# Mutating an Antibody Fv Against a Bacterial ACT Domain Protein

The target is an ACT domain-containing protein from a Gemmatimonadales bacterium.

Target sequence: MHAQYTVTALTEKENSSFLRLISAMGRHRIAIESYACSTSRSGATYKHVLTVRARPEGMRRAVKQIGGYVGVLGICYRGLEENANSEKAG

Starting Fv, with each chain numbered sequentially: VH: QVQLVESGGGLVKPGGSLRLSCAASGFTFSDYWMSWVRQAPGKGLEWVGRIKSKADGYTTDYAAPVKGRFTFSRDDSKNTLYLQMSSLKTEDTALYYCTTAREWYGRLGNGLDYWGQGTLVTVSS VL: DIQMTQSPSSLSASVGDRVTITCRASQSISTNLNWYQQKPGKAPKFLIYAAEYLEGGVPSRFRGSGSGTDFTLTISSLQPEDFATYYCQQYNGNRYTFGQGTKVEIK

All structures and changes in binding described here are computed predictions, not laboratory measurements.

## Heavy CDR1 and CDR2

Round 1 makes heavy F27M, replacing a CDR1 phenylalanine that has no consistent contact with the target. The mutation seems not to matter for predicted binding, so the starting Fv remains the parent, the best design so far. Heavy Met27 grazes target Glu82, and heavy Tyr32 gains a hydrogen bond to the same residue, but these contacts apparently add little.

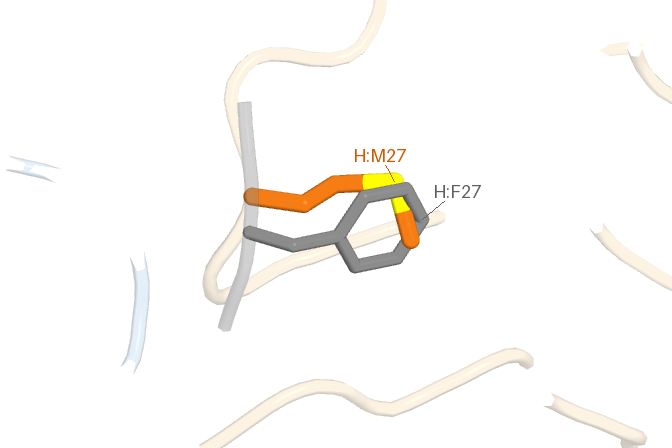
Heavy F27M has the old side chain in gray and the new in orange; target residues, blue in close-ups, are too distant to appear here. Throughout, dashed lines are the polar contacts of just the one model drawn; the text follows the consensus of the predictions, so the two can differ.

Round 2 reverses a CDR2 charge with heavy K52E, where the lysine has no regular target partner. The prediction is that this is probably a neutral change, and it is not kept. The glutamate finds no partner either, which may explain the indifference, although elsewhere heavy Tyr114 now rests against target Arg78.

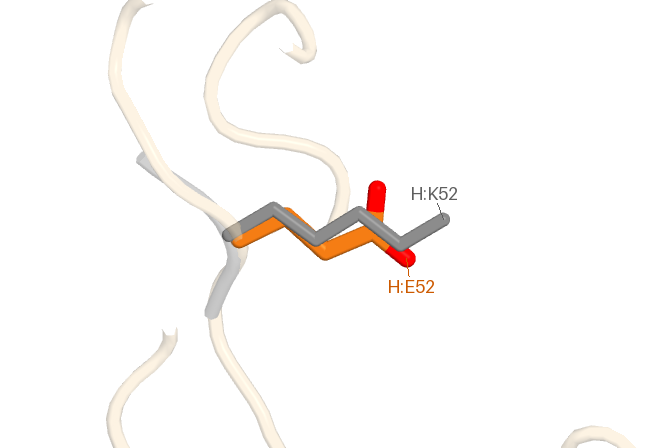
Heavy K52E is shown with no target residue near enough to draw.

Round 3 combines heavy F27M/T28S/Y32T. Of the original residues, Phe27 and Thr28 make no lasting contact, while Tyr32 brushes target Arg78. Placed in the parent, the set appears favorable to predicted binding, and all three mutations are carried forward.

Heavy Ser28 lies against target Gly79, their backbones joined by a hydrogen bond. Heavy Thr32 hydrogen-bonds to target Arg78, heavy Met27 skims target Arg78, Gly79 and Glu81, and heavy Tyr105 gains packing against target Tyr77. Smaller side chains may let CDR1 approach the target strand closely enough to pair with its backbone. F27M alone is neutral, and the gain cannot be assigned to any one mutation.

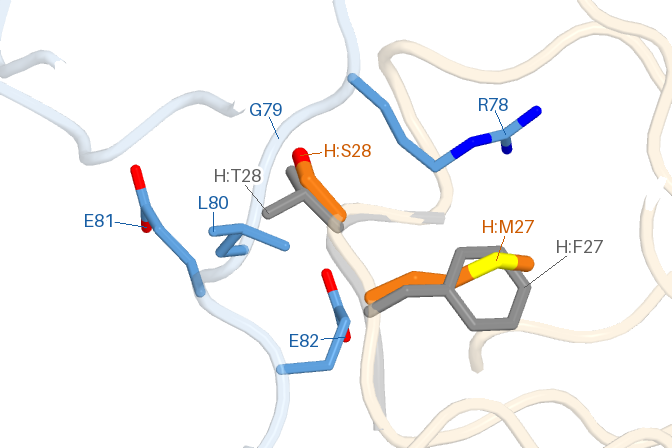
Heavy T28S and F27M are shown with target Arg78, Gly79, Leu80, Glu81 and Glu82.

## Heavy CDR3 and the Loops Beside It

Round 4 introduces heavy T100D at the base of CDR3, where the threonine lightly touches target Arg78. The variant is predicted to engage the target less strongly than the parent and is discarded. An aspartate near an arginine suggests a salt bridge, but heavy Asp100 makes no stable contact, and heavy Tyr105 loses its packing against target Tyr77. The threonine may serve mainly to support the loop's shape.

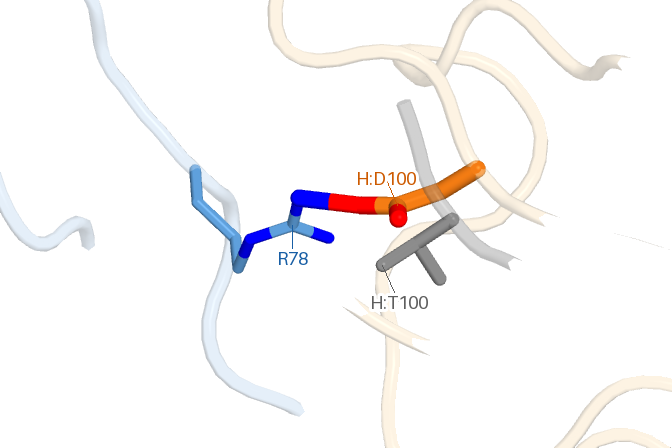
Heavy T100D is shown with target Arg78.

Round 5 makes heavy S28E, changing the serine that packs and pairs backbones with target Gly79. In computed binding, the variant underperforms the parent. Its pose is too uncertain for contacts to be read. One possibility is that a long, acidic side chain is poorly suited to a site near target Glu81 and Glu82.

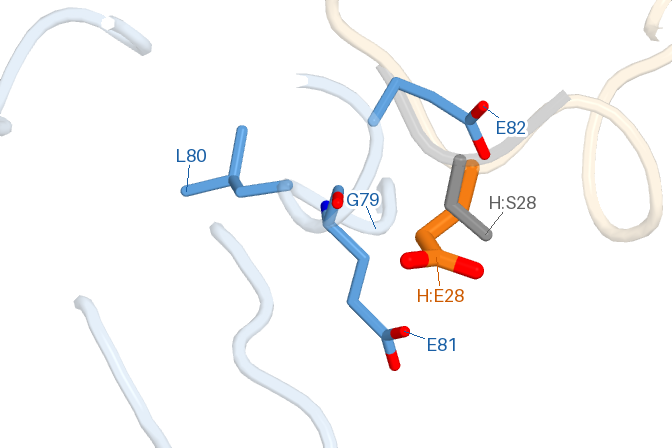
Heavy S28E is overlaid on the parent's pose, with target Gly79, Leu80, Glu81 and Glu82.

Round 6 joins heavy Y105V/G106S with light Y53M. Heavy Tyr105 packs against target Val63, Lys64 and Tyr77 and shares a backbone hydrogen bond with Ile75. Heavy Gly106 grazes target Gly67, Leu73 and Gly74, while light Tyr53 rests on target Leu10 and Ser40. The combination seems to hurt predicted binding, and the parent stays.

Heavy Val105 keeps most of the tyrosine's contacts but exchanges target Tyr77 for Gly67. Light Met53 covers target Leu10, Ser40 and Lys47, and the heavy Gly26 backbone gains a hydrogen bond to target Glu82. Heavy Ser106 bonds to the backbone of target Leu73, while heavy Leu108 loses its own backbone bond there. Lost aromatic packing and disturbed backbone pairing are both plausible costs, though the three mutations cannot be separated.

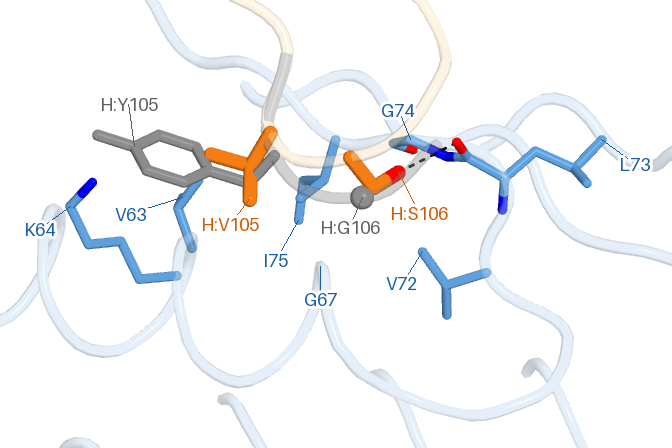
Heavy Y105V and G106S are shown with target Val63, Lys64, Gly67 and Val72 through Ile75.

Round 7 tests heavy D31V, at an aspartate that only just reaches target Tyr5. By prediction this is probably a worse binder, and it is set aside. No reliable pose emerges to explain the loss. A branched, hydrophobic side chain may be a poor fit for this edge of CDR1.

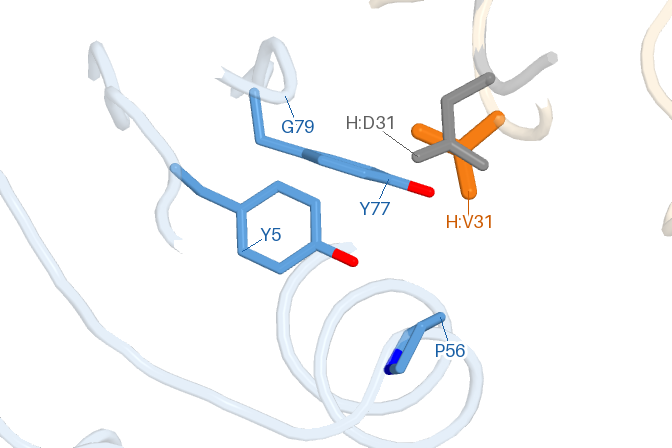
Heavy D31V is shown with target Tyr5, Pro56, Tyr77 and Gly79.

Round 8 makes heavy A101T, enlarging an alanine in glancing contact with target Arg78. In the parent's setting, the mutation seems favorable to modelled binding, and the variant becomes the new parent. Heavy Thr101 still only grazes Arg78, while light Glu52 loses a hydrogen bond to target Ser42 and light Tyr53 loses packing against target Ser40. These contacts do not explain the gain, though a β-branched residue might steady the base of CDR3.

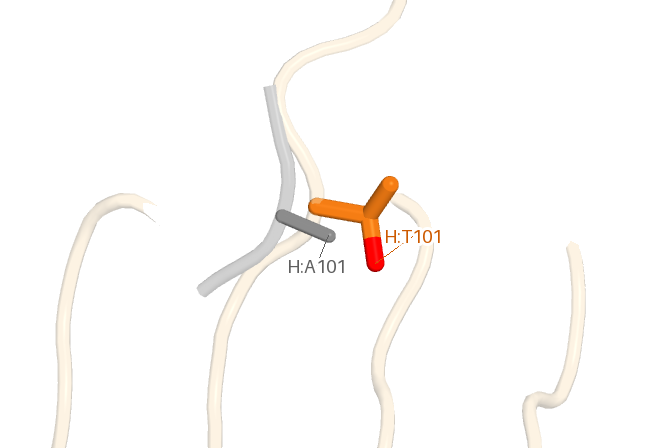
Heavy A101T is shown with no target residue within drawing range.

Round 9 combines heavy M27F/S28L/G106H. Heavy Met27 skims target Arg78 through Glu81, heavy Ser28 pairs with target Gly79, and heavy Gly106 brushes target Gly67, Leu73 and Gly74. The variant is expected to engage the target less strongly than the parent and is dropped.

Each larger side chain finds a contact. Heavy Phe27 meets target Arg78, heavy Leu28 adds target Tyr5 while retaining the Gly79 pairing, and heavy His106 packs against target Gly67 and hydrogen-bonds to its backbone. However, heavy Arg107 loses its backbone bond with target Leu73. As in round 6, replacing heavy Gly106 coincides with a lost bond to Leu73, which suggests, without proving, that glycine helps the loop lie along this strand.

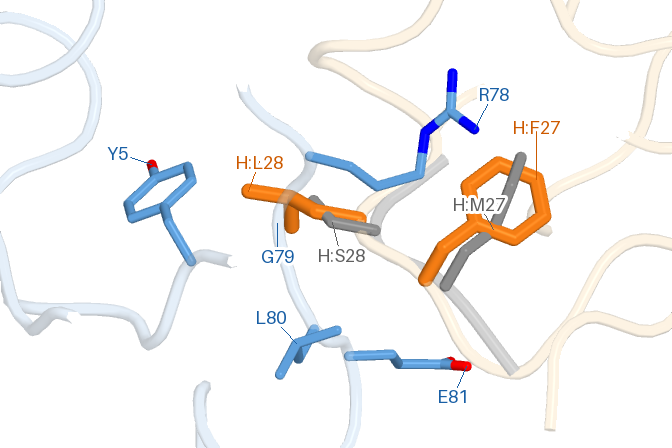
Heavy S28L and M27F are shown with target Tyr5 and Arg78 through Glu81.

## Around Target Cys76 and Arg78

Round 10 makes heavy Y114W at the end of CDR3, where the tyrosine has slight contact with target Arg78. The variant's predicted binding falls short of the parent's. The tryptophan engages Arg78 no more fully, and light Arg63 now lies near the like-charged target Arg41. The larger ring may shift the Fv without adding useful packing.

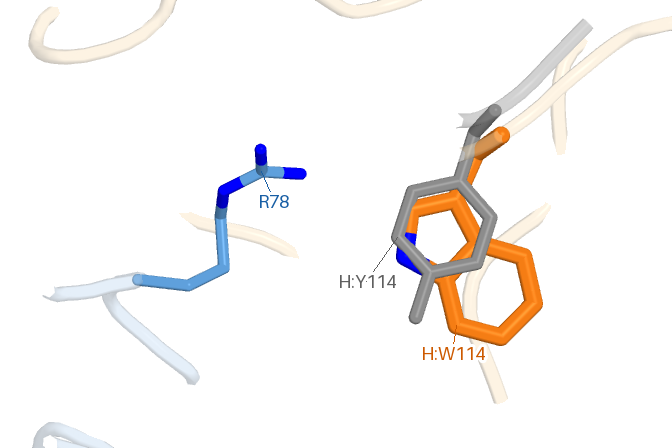
Heavy Y114W is shown with target Arg78.

Round 11 tests heavy T100N, again replacing the threonine that grazes target Arg78. The mutation seems to hurt predicted binding severely, and the variant cannot be placed on the target with confidence. Because both aspartate and uncharged asparagine do worse here, charge alone is an unlikely cause. Both lack threonine's β-branched shape, which the loop may need.

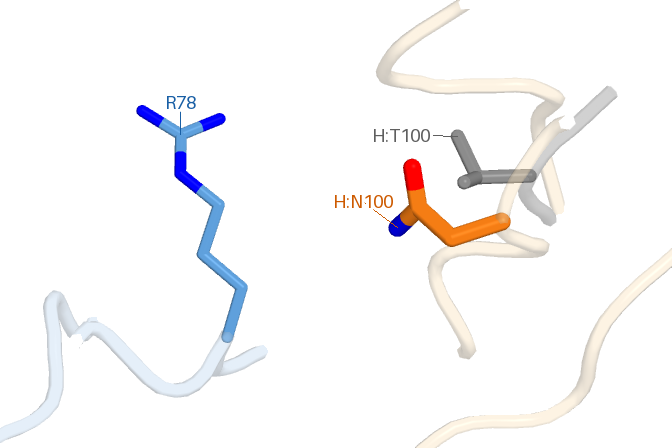
Heavy T100N is shown with target Arg78.

Round 12 introduces heavy R102Y, at an arginine that lies against target Cys76. The prediction marks this as probably a far worse binder, and the parent is retained. Heavy Tyr102 packs against the same cysteine, so the contacts leave the loss unexplained. Arginine's charge or flexibility may supply something that a rigid ring cannot.

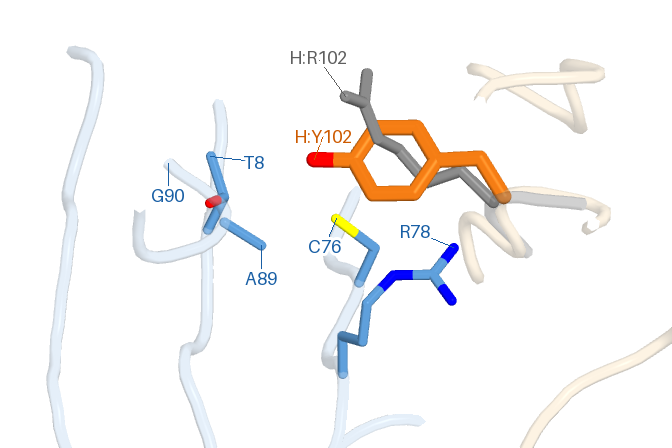
Heavy R102Y is shown with target Thr8, Cys76, Arg78, Ala89 and Gly90.

## The CDR1 Flank and the CDR3 Tip

Round 13 makes heavy W33S, removing a bulky CDR1 tryptophan that has no persistent target contact. Placed in the parent, the mutation appears highly favorable to predicted binding and is carried forward.

Heavy Ser33 makes no steady contact either, and the changes appear in the light chain. Light Tyr49 gives up packing against target Leu10 and gains a hydrogen bond to target Lys47, while light Glu52 bonds to both the side chain and backbone of target Ser42. The effect is probably indirect: removing the indole ring may give neighboring loops room to settle and so adjust how the whole Fv sits.

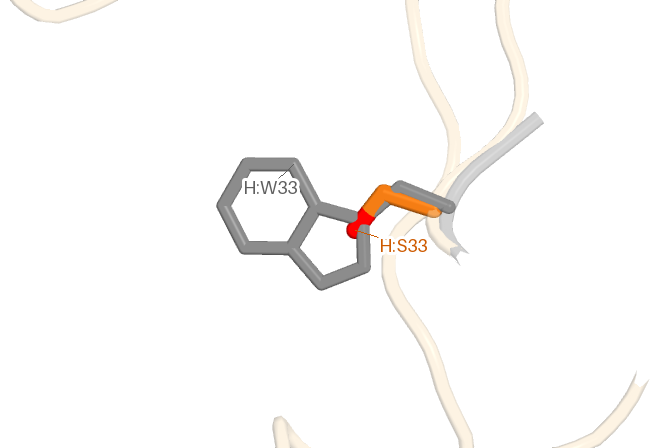
Heavy W33S is shown with no target residue close enough to include.

Round 14 removes a hydroxyl with heavy Y105F. The tyrosine packs against target Val63, Lys64 and Tyr77 and pairs its backbone with Ile75. The variant is predicted to engage the target about as strongly as the parent, which stays. Heavy Phe105 preserves those contacts and adds target Arg60, while backbone hydrogen bonds from heavy Gly26 to target Glu81 and from heavy Ala55 to target Arg60 are lost. The ring appears sufficient without the hydroxyl.

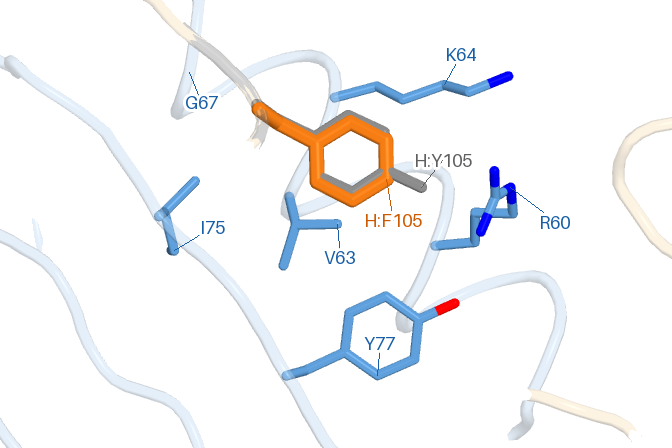
Heavy Y105F is shown with target Arg60, Val63, Lys64, Gly67, Ile75 and Tyr77.

Round 15 makes heavy D31S, at the aspartate that brushes target Tyr5. The variant's computed binding parallels the parent's, and the mutation is not adopted. Heavy Ser31 lightly touches target Gly79 instead. Together with the valine result, this suggests that the position can do without a charge but prefers a small, polar residue.

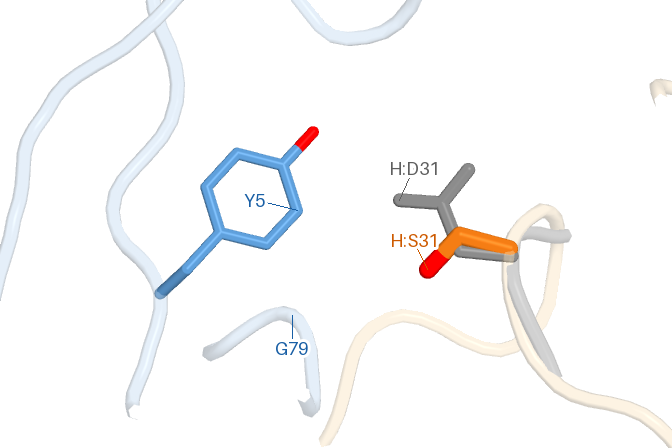
Heavy D31S is shown with target Tyr5 and Gly79.

Round 16 combines heavy G26N/T100N/L108F. The heavy Gly26 backbone hydrogen-bonds to target Glu81, and heavy Thr100 grazes target Arg78. Heavy Leu108 packs against target Leu10, Leu73 and Gly74 and pairs backbones with Leu73. The set seems to hurt predicted binding greatly and is rejected.

Heavy Asn26 merely skims Glu81, heavy Asn100 has no regular partner, and heavy Phe108 keeps the packing but loses the backbone bond. Backbone hydrogen bonds from heavy Ser28, Ala55 and Thr101 to target Gly79, Arg60 and Arg78, respectively, also disappear, and heavy Arg102 approaches the like-charged Arg78. New contacts from heavy Arg107 to target Leu73 and from heavy Tyr114 to Arg78 do not compensate. T100N is very damaging alone and could account for the result, leaving the other two mutations unresolved.

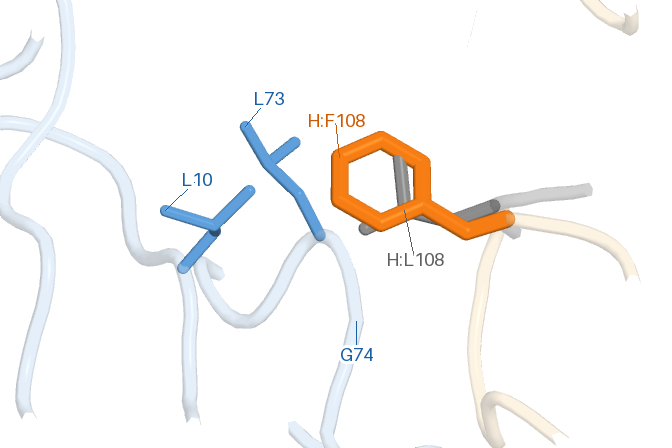
Heavy L108F is shown with target Leu10, Leu73 and Gly74.

## The Whole Interface

The best design is the round 13 variant, which carries heavy F27M/T28S/Y32T/W33S/A101T. It is predicted to bind far better than the starting Fv, and its interface is modelled with confidence.

Final sequence: VH: QVQLVESGGGLVKPGGSLRLSCAASGMSFSDTSMSWVRQAPGKGLEWVGRIKSKADGYTTDYAAPVKGRFTFSRDDSKNTLYLQMSSLKTEDTALYYCTTTREWYGRLGNGLDYWGQGTLVTVSS VL: DIQMTQSPSSLSASVGDRVTITCRASQSISTNLNWYQQKPGKAPKFLIYAAEYLEGGVPSRFRGSGSGTDFTLTISSLQPEDFATYYCQQYNGNRYTFGQGTKVEIK

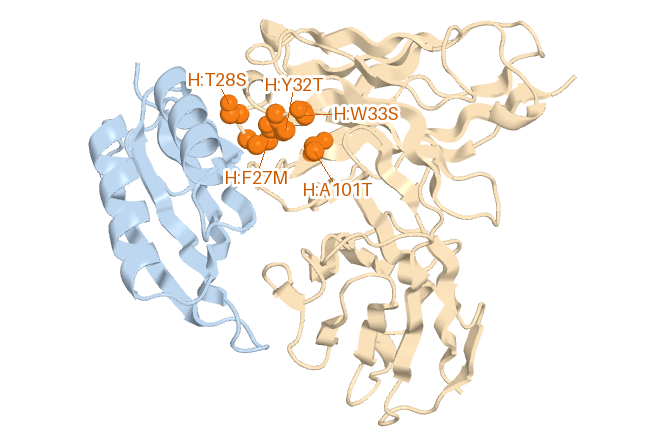
The final complex has the target in pale blue, the binder in pale orange and the side chains that differ from the start as orange spheres.

The predictions favor a binder that lays heavy CDR3 along the target strand running from Leu73 to Gly79. Heavy Tyr105, Arg107 and Leu108 supply backbone hydrogen bonds, while heavy Trp104, never varied here, covers target Thr8, Leu10 and Gly74 through Cys76. The favored loop has tyrosine or phenylalanine at heavy 105, arginine at 102 and threonines at 100 and 101. Keeping heavy Gly106 and Leu108 is prudent, although that evidence comes only from combined mutations.

Around this core, the predictions favor a compact heavy CDR1, with Ser28 against target Gly79, a small polar residue at 31, threonine at 32 and serine in place of tryptophan at 33. Heavy Asp56 and Asp113 form salt bridges with target Arg60 and Arg78, and light Tyr49, Glu52 and Tyr53 hydrogen-bond to target Lys47, Ser42 and Thr45, respectively, though none is tested alone.

In the heavy chain, the predictions disfavor glutamate at 28, valine at 31, aspartate or asparagine at 100, tyrosine at 102 and tryptophan at 114. More broadly, they suggest that extra side-chain packing is a poor trade when it comes with lost backbone pairing to the target strand.